Q: The target is the arsenite efflux transporter metallochaperone ArsD from Bacillaceae: MKIDIFDPAMCCATGVCGPSVDPVLTRVANTIFLLEKRGIDIHRYNLTNDTEAFISNTTIQKLLDEKGSDALPATIVDGELVKEGTYPTNEEFARWSNVNEKDLIVETPSSKTTGIDLNSLKK

The starting nanobody, numbered sequentially rather than by an antibody scheme, is: QLQLVESGGGLVQAGGSLRLSCTASGSTRIMGWFRQGPGKEREFVASIFSFIGETYYVDSVKGRFTISRDNAKNTLYLQMNSLKSEDTAVYYCAAVPADSREGEFHWGKGTRVTVSS

Computed backbone of the complex, before any changes:
């Protein structure tokens, strides 16, 4: 199982480098991190910094020749183009990776899991 | 069998210009230029897609080099301006045939560019 994601030209893949947060980019960056931790073969390429990877991939070559860079982002799973123009959802990532979608949901655990029940300690 | 013939290399002083040409024997999906400097691995320079015409450049040449193509002549050009000593390399024309199943680049023999300081 190999997932390759081809980003459009961008200065920041995490979505937090500008004056506002891009929640889609932030989600995708986090999902890729979690999949990498689980040993999933997943890689991300940036058109600005990794241009050779774009022109050397047969599927991306054809996509760019037919539709241009407007077809990005593009996602390839085991050599097959499965998504173009938008990033995958976490449901799609989970399906392709054979992981539970709940394992890809990232909320700040400290805001929801830092509540310690101190009432049980009163005695 | 796709054949690629480069020309236009030579010796030039820093700040100067050269224009490289490459003629392909058949239809291509993409054409581009790569270069290999002394003791370095071959690196991407610029490319142009044959159908839609979009161009891409490595950052180090952006604004200085211009790739273009004459589709009627199957000829690729690289206009190199404001040349620097680090641009010294053998420049290879590369192309993917329009009907390629594997998408692999076919390579020319290269043309040498030497930029003296």
């Amino acid at each position: 199982m190999k997932i390759d994601i081809f980003d459009p030209a961008m200065c920041c893949a995490t979505g937090v480098c500008g004056p506002s947060v891009d929640p889609v980019l932030t989600r995708v960056a986090n999902t890729i991190f979690l999949l990498e931790k689980r040993g999933i073969d997943i890689h991300r390429y940036n058109l600005t910094n990794d241009t050779e990877a774009f022109i050397s991939n047969t599927t991306i070559q054809k996509l760019l020749d037919e539709k241009g860079s407007d077809a990005l982002p593009a996602t390839i799973v085991d050599g097959e183009l499965v998504k173009e123009g938008t990033y995958p959802t976490n449901e799609e990532f989970a399906r392709w990776s054979n992981v539970n979608e709940k394992d890809l949901i990232v909320e700040t655990p400290s805001s929801k899991t830092t509540g310690i029940d101190l009432n049980s300690l009163k005695k | 069998q796709l054949q690629l013939v480069e020309s236009g290399g030579g010796l030039v002083q820093a700040g100067g210009s050269l224009r490289l040409s490459c003629t392909a024997s058949g239809s291509t999906r993409i054409m581009g230029w790569f270069r290999q400097g002394p003791g370095k691995e071959r690196e991407f320079v610029a490319s142009i897609f044959s159908f839609i015409g979009e161009t891409y450049y490595v950052d180090s040449v952006k604004g200085r080099f211009t790739i273009s193509r004459d589709n009627a002549k199957n000829t690729l050009y690289l206009q190199m301006n404001s040349l620097k000593s680090e641009d010294t390399a053998v420049y290879y024309c590369a192309a993917v045939p329009a009907d390629s199943r594997e998408g692999e680049f076919h390579w020319g023999k290269g043309t040498r560019v030497t930029v003296s300081s």

A: All structures and outcomes here are computed predictions, judged at the interface, not measurements.

Q: What does the nanobody mutation F49I do?

A: It ranks worse, so the starting sequence remains the working design. F49 lies against the target's helical residues I55, Q61, L64 and D65, and with isoleucine no reliable binding pose emerges. A smaller, branched side chain may be unable to cover the surface that the ring spans.

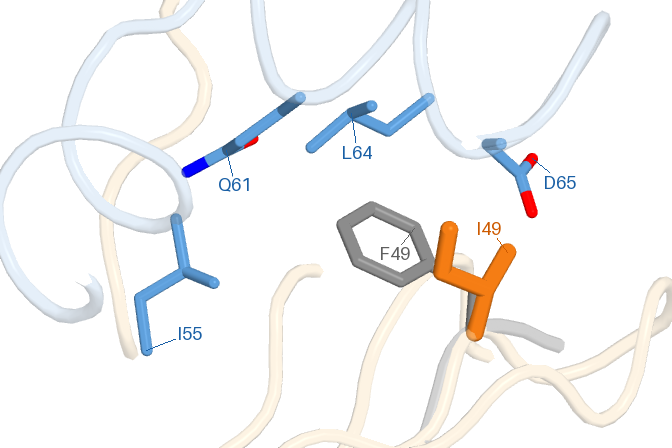
F49I laid onto the earlier design's pose, with the old side chain gray, the new one orange, and target residues I55, Q61, L64 and D65 blue. In every panel, a dashed line is a polar contact in that particular model; only those that persist from model to model count as bonds in the text.

Q: How does E54G fare?

A: The predicted effect is negative, and E54 stays. The glutamate rests against the target's loop residue G68 and hydrogen-bonds to both the backbone and side chain of neighboring S69. Glycine has no side chain to do this, and the variant's placement is uncertain.

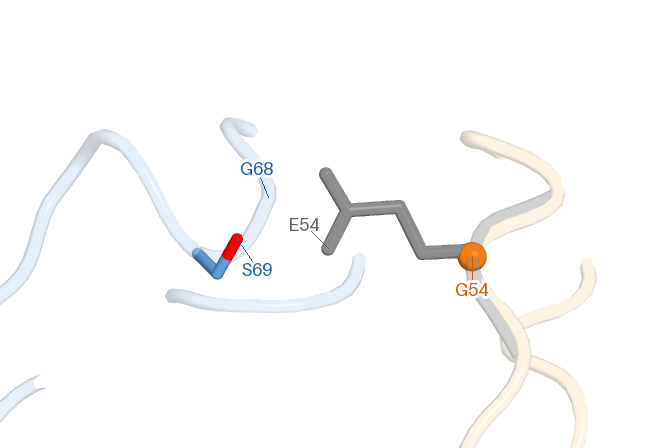
E54G overlaid on the earlier pose, beside target residues G68 and S69.

Q: What about I52S?

A: It ranks far better and becomes the working design. Isoleucine only packs against the target's D65, K67 and G68. Serine keeps contact with D65 and adds hydrogen bonds to the target's L64 backbone and to D65, including a link between the two main chains. A small polar residue probably lets the backbones come close enough to pair.

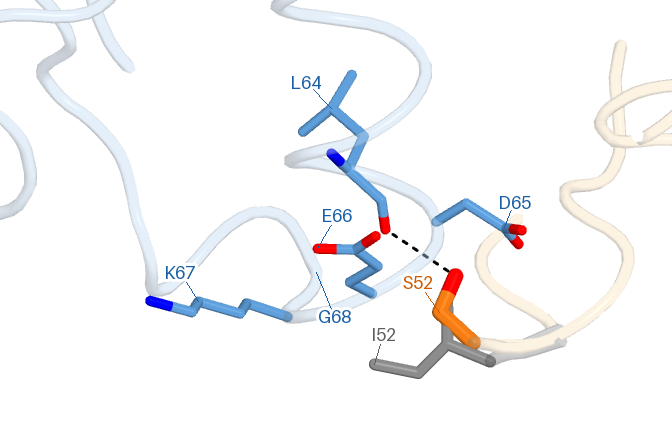
I52S with target residues L64 through G68.

Q: What happens with F105G?

A: The modelled interaction gets much weaker, so F105 is retained. Its ring covers the target's I55, and without it the nanobody has no dependable pose. Lost hydrophobic packing is a likely cause, though glycine could also loosen the binder's loop.

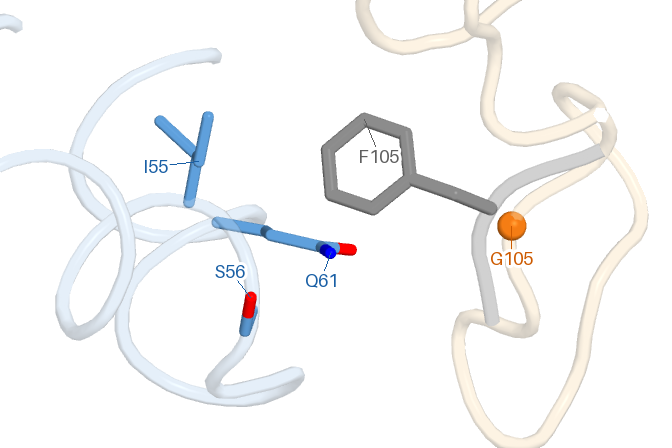
F105G superimposed on the earlier pose, near target residues I55, S56 and Q61.

Q: And R29K?

A: This underperforms by a wide margin in silico and is dropped. R29 hydrogen-bonds to the target's Q61 and lies along Q61, K62 and D65, despite sharing K62's charge. The lysine variant cannot be placed reliably, which suggests that arginine's flat, hydrogen-bonding tip matters beyond its positive charge.

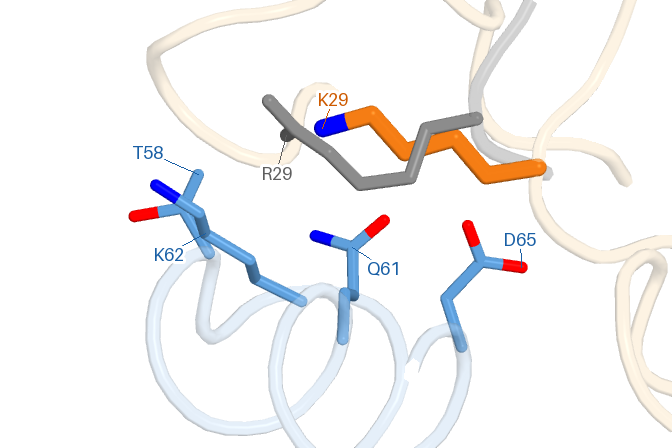
R29K with target residues T58, Q61, K62 and D65.

Q: What does F51R bring?

A: The predicted effect is positive, and the working design is now F51R+I52S. Like phenylalanine, arginine packs against the target's D65 and makes a backbone hydrogen bond to it, while the binder's S52 loses a backbone bond to that residue. These contacts do not explain the gain, though a positive charge may suit the target's acidic D65 and E66.

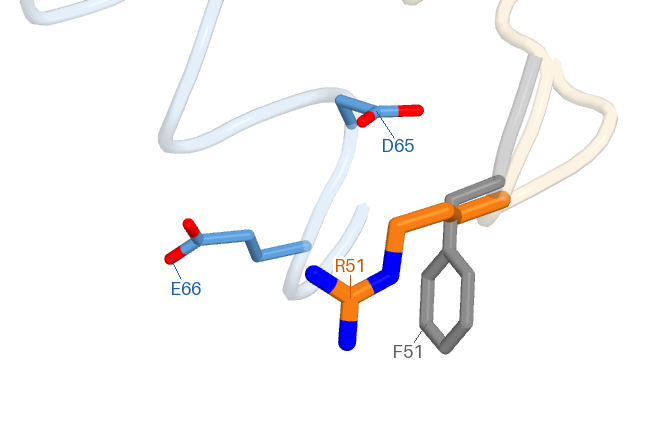
F51R beside target residues D65 and E66.

Q: How does the F49V trial turn out?

A: It ranks far worse, and the working design keeps F49. The ring's contacts with the target's I55, Q61, L64 and D65 give way to an uncertain pose. As with isoleucine, hydrophobicity alone seems insufficient without the ring's size and shape.

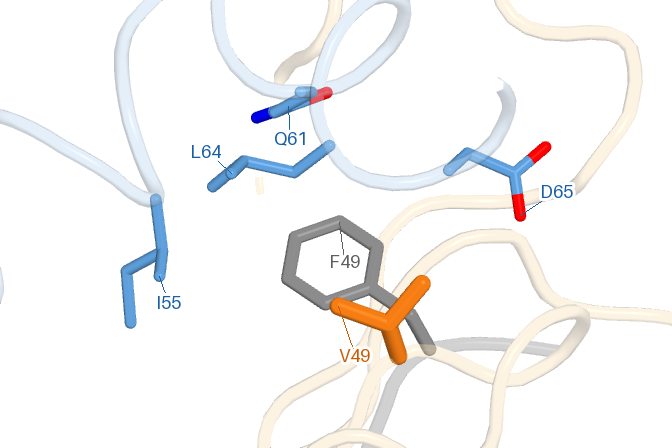
F49V with target residues I55, Q61, L64 and D65.

Q: What is the effect of E102T?

A: The modelled interaction gets stronger, making F51R+I52S+E102T the working design. Both residues form a backbone hydrogen bond to the target's T58, so the contacts leave the improvement unexplained. Shedding a negative charge or shortening a flexible side chain might help.

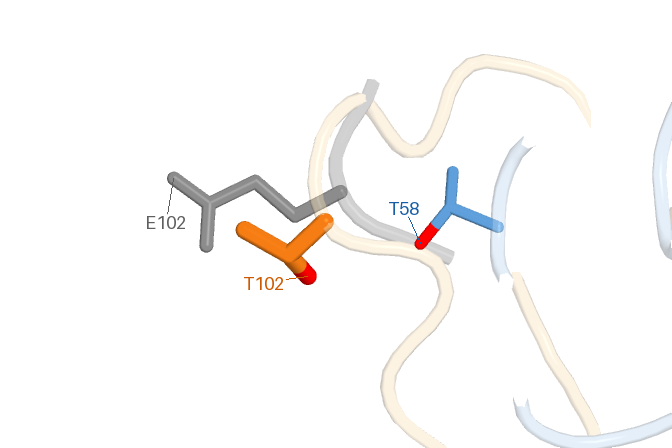
E102T next to target residue T58.

Q: What comes of R29E?

A: The predicted effect is strongly negative, so R29 stays. Glutamate gains a salt bridge and a hydrogen bond with the target's K62, but gives up Q61 and puts a negative charge near D65. The binder's I30 and V96 also lose touch with the target's Q61. The new salt bridge apparently cannot repay those costs.

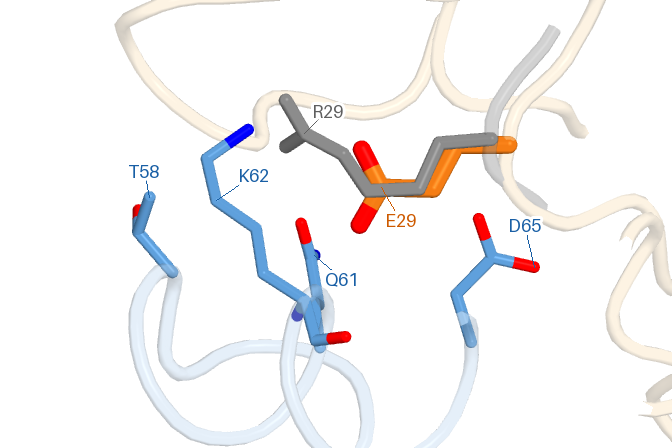
R29E among target residues T58, Q61, K62 and D65.

Q: How about Y56F?

A: It ranks about the same and is not adopted. Tyrosine contacts the target's L47 and T51, and phenylalanine additionally reaches I55 and L64. Meanwhile, the binder's I30 and F49 lose their packing against the target's Q61 and I55, respectively. Gains and losses may cancel, and the hydroxyl looks dispensable.

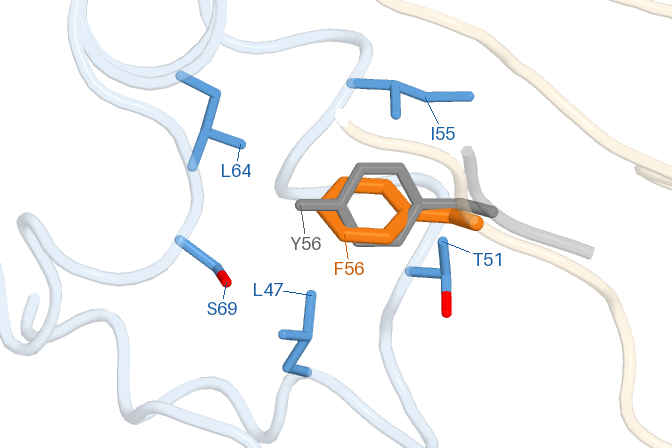
Y56F with target residues L47, T51, I55, L64 and S69.

Q: Where does R29G rank?

A: Far worse, leaving the working design unchanged. Arginine's hydrogen bond and packing along the target's helix shrink to a glancing contact with D65. The binder's F49 also parts from the target's I55, and its V96 from the target's Q61, suggesting that R29 helps seat other parts of the interface.

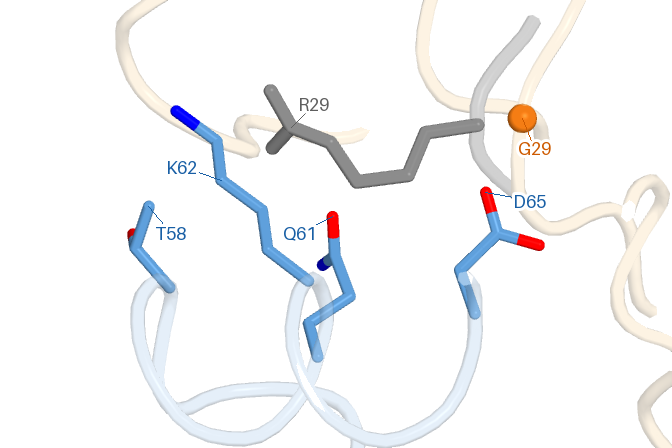
R29G facing target residues T58, Q61, K62 and D65.

Q: What does Y56M change?

A: The predicted effect is neutral, and Y56 remains. Methionine preserves the contacts with the target's L47 and T51, while the binder's I30 and F49 lose the same packing as with Y56F. A sizeable hydrophobic side chain seems to serve here even without a ring.

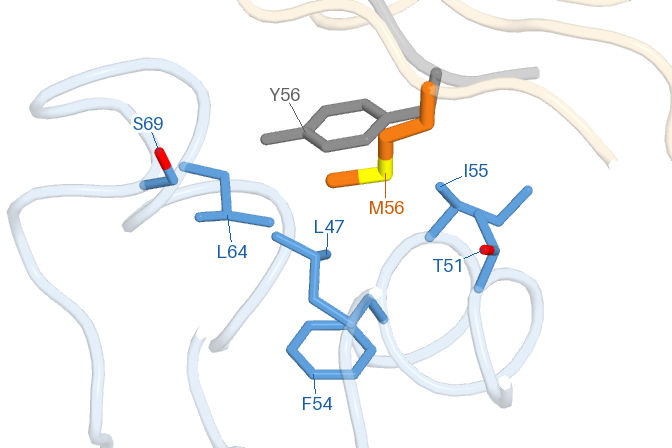
Y56M with nearby target residues, including L47, T51, I55 and L64.

Q: And the F49K trial?

A: It underperforms heavily in silico and is set aside. No trustworthy pose replaces the ring's fit against the target's I55, Q61, L64 and D65. Lysine could in principle pair with that aspartate, but a narrow, charged side chain probably covers the hydrophobic part of this patch poorly.

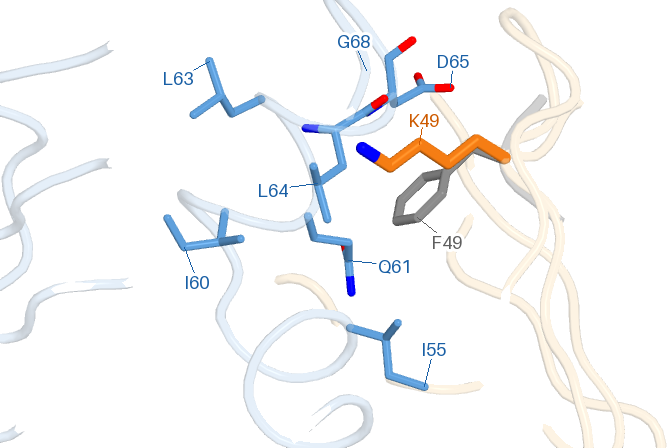
F49K laid onto the earlier pose, with target residues including I55, Q61, L64 and D65.

Q: What happens with S50K?

A: The modelled interaction is essentially unchanged, so S50 is kept. Either residue hydrogen-bonds through its backbone to the target's D65, and lysine adds no salt bridge. This position appears to contribute mainly through its main chain.

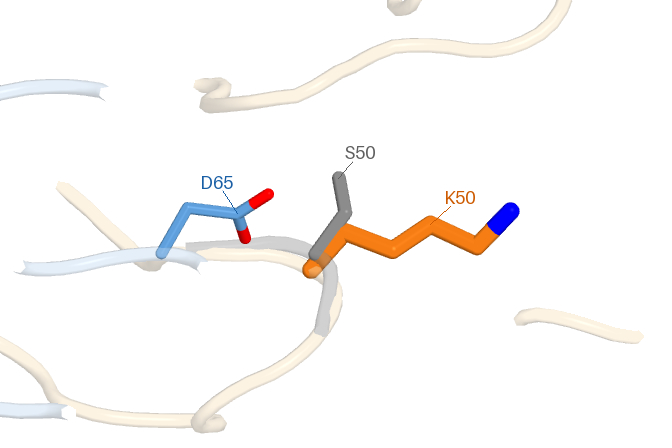
S50K beside target residue D65.

Q: How does S52D compare?

A: It ranks far worse and is not carried forward. Serine hydrogen-bonds to the target's backbone at L64 and D65, whereas the aspartate variant finds no convincing pose. A carboxylate here would plausibly be repelled by D65 and the nearby backbone oxygens.

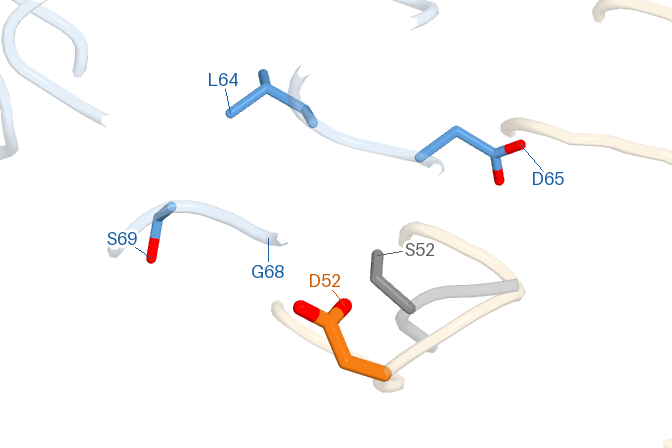
S52D with target residues L64, D65, G68 and S69.

Q: What does E54G do in the present working design?

A: It ranks about level, and E54 stays. Glutamate packs against the target's G68 and S69 and hydrogen-bonds to the latter, while glycine makes no consistent contact. The same mutation is unfavorable in the starting sequence, so the adopted mutations may together make these contacts less necessary.

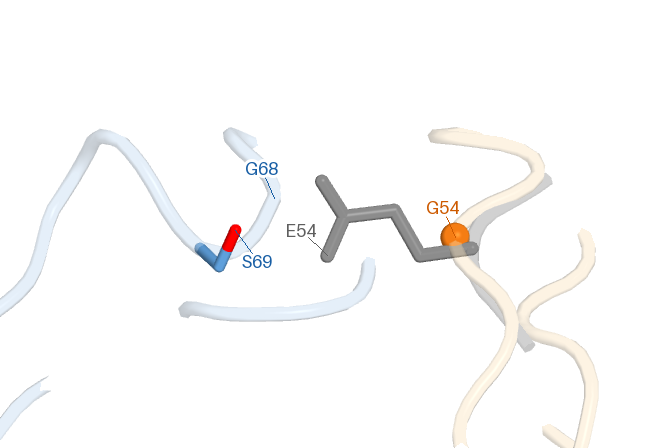
E54G near target residues G68 and S69.

Q: Which design ranks best overall?

A: F51R+I52S+E102T ranks far better than the start and has a confidently predicted interface, in which the binder's R51 also forms a salt bridge with the target's E66. Its sequence is: QLQLVESGGGLVQAGGSLRLSCTASGSTRIMGWFRQGPGKEREFVASIFSRSGETYYVDSVKGRFTISRDNAKNTLYLQMNSLKSEDTAVYYCAAVPADSRTGEFHWGKGTRVTVSS

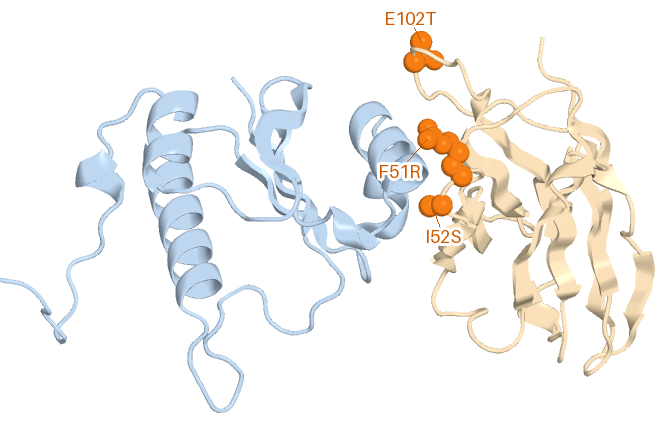
The whole final complex, with the target pale blue, the binder pale orange, and side chains that differ from the start as orange spheres.

Q: What does this target want from a binder?

A: The predictions favor covering the target's helical surface at I55, Q61, L64 and D65. On the binder, that calls for phenylalanine at 49 and 105, arginine at 29 to engage the target's Q61, and backbone hydrogen bonds from positions 50 to 52 to the target's D65. Small, neutral, polar serine is strongly preferred at 52. Arginine outranks phenylalanine at 51, beside the acidic patch, and threonine outranks glutamate at 102.

There is more latitude at binder position 56, where phenylalanine and methionine match tyrosine, and at 50, which accepts lysine. Position 54 tolerates glycine in the best design, but not in the starting one. The predictions disfavor branched aliphatic residues or lysine at 49, glycine at 105, aspartate at 52, and every replacement tried for R29, even one that keeps its charge.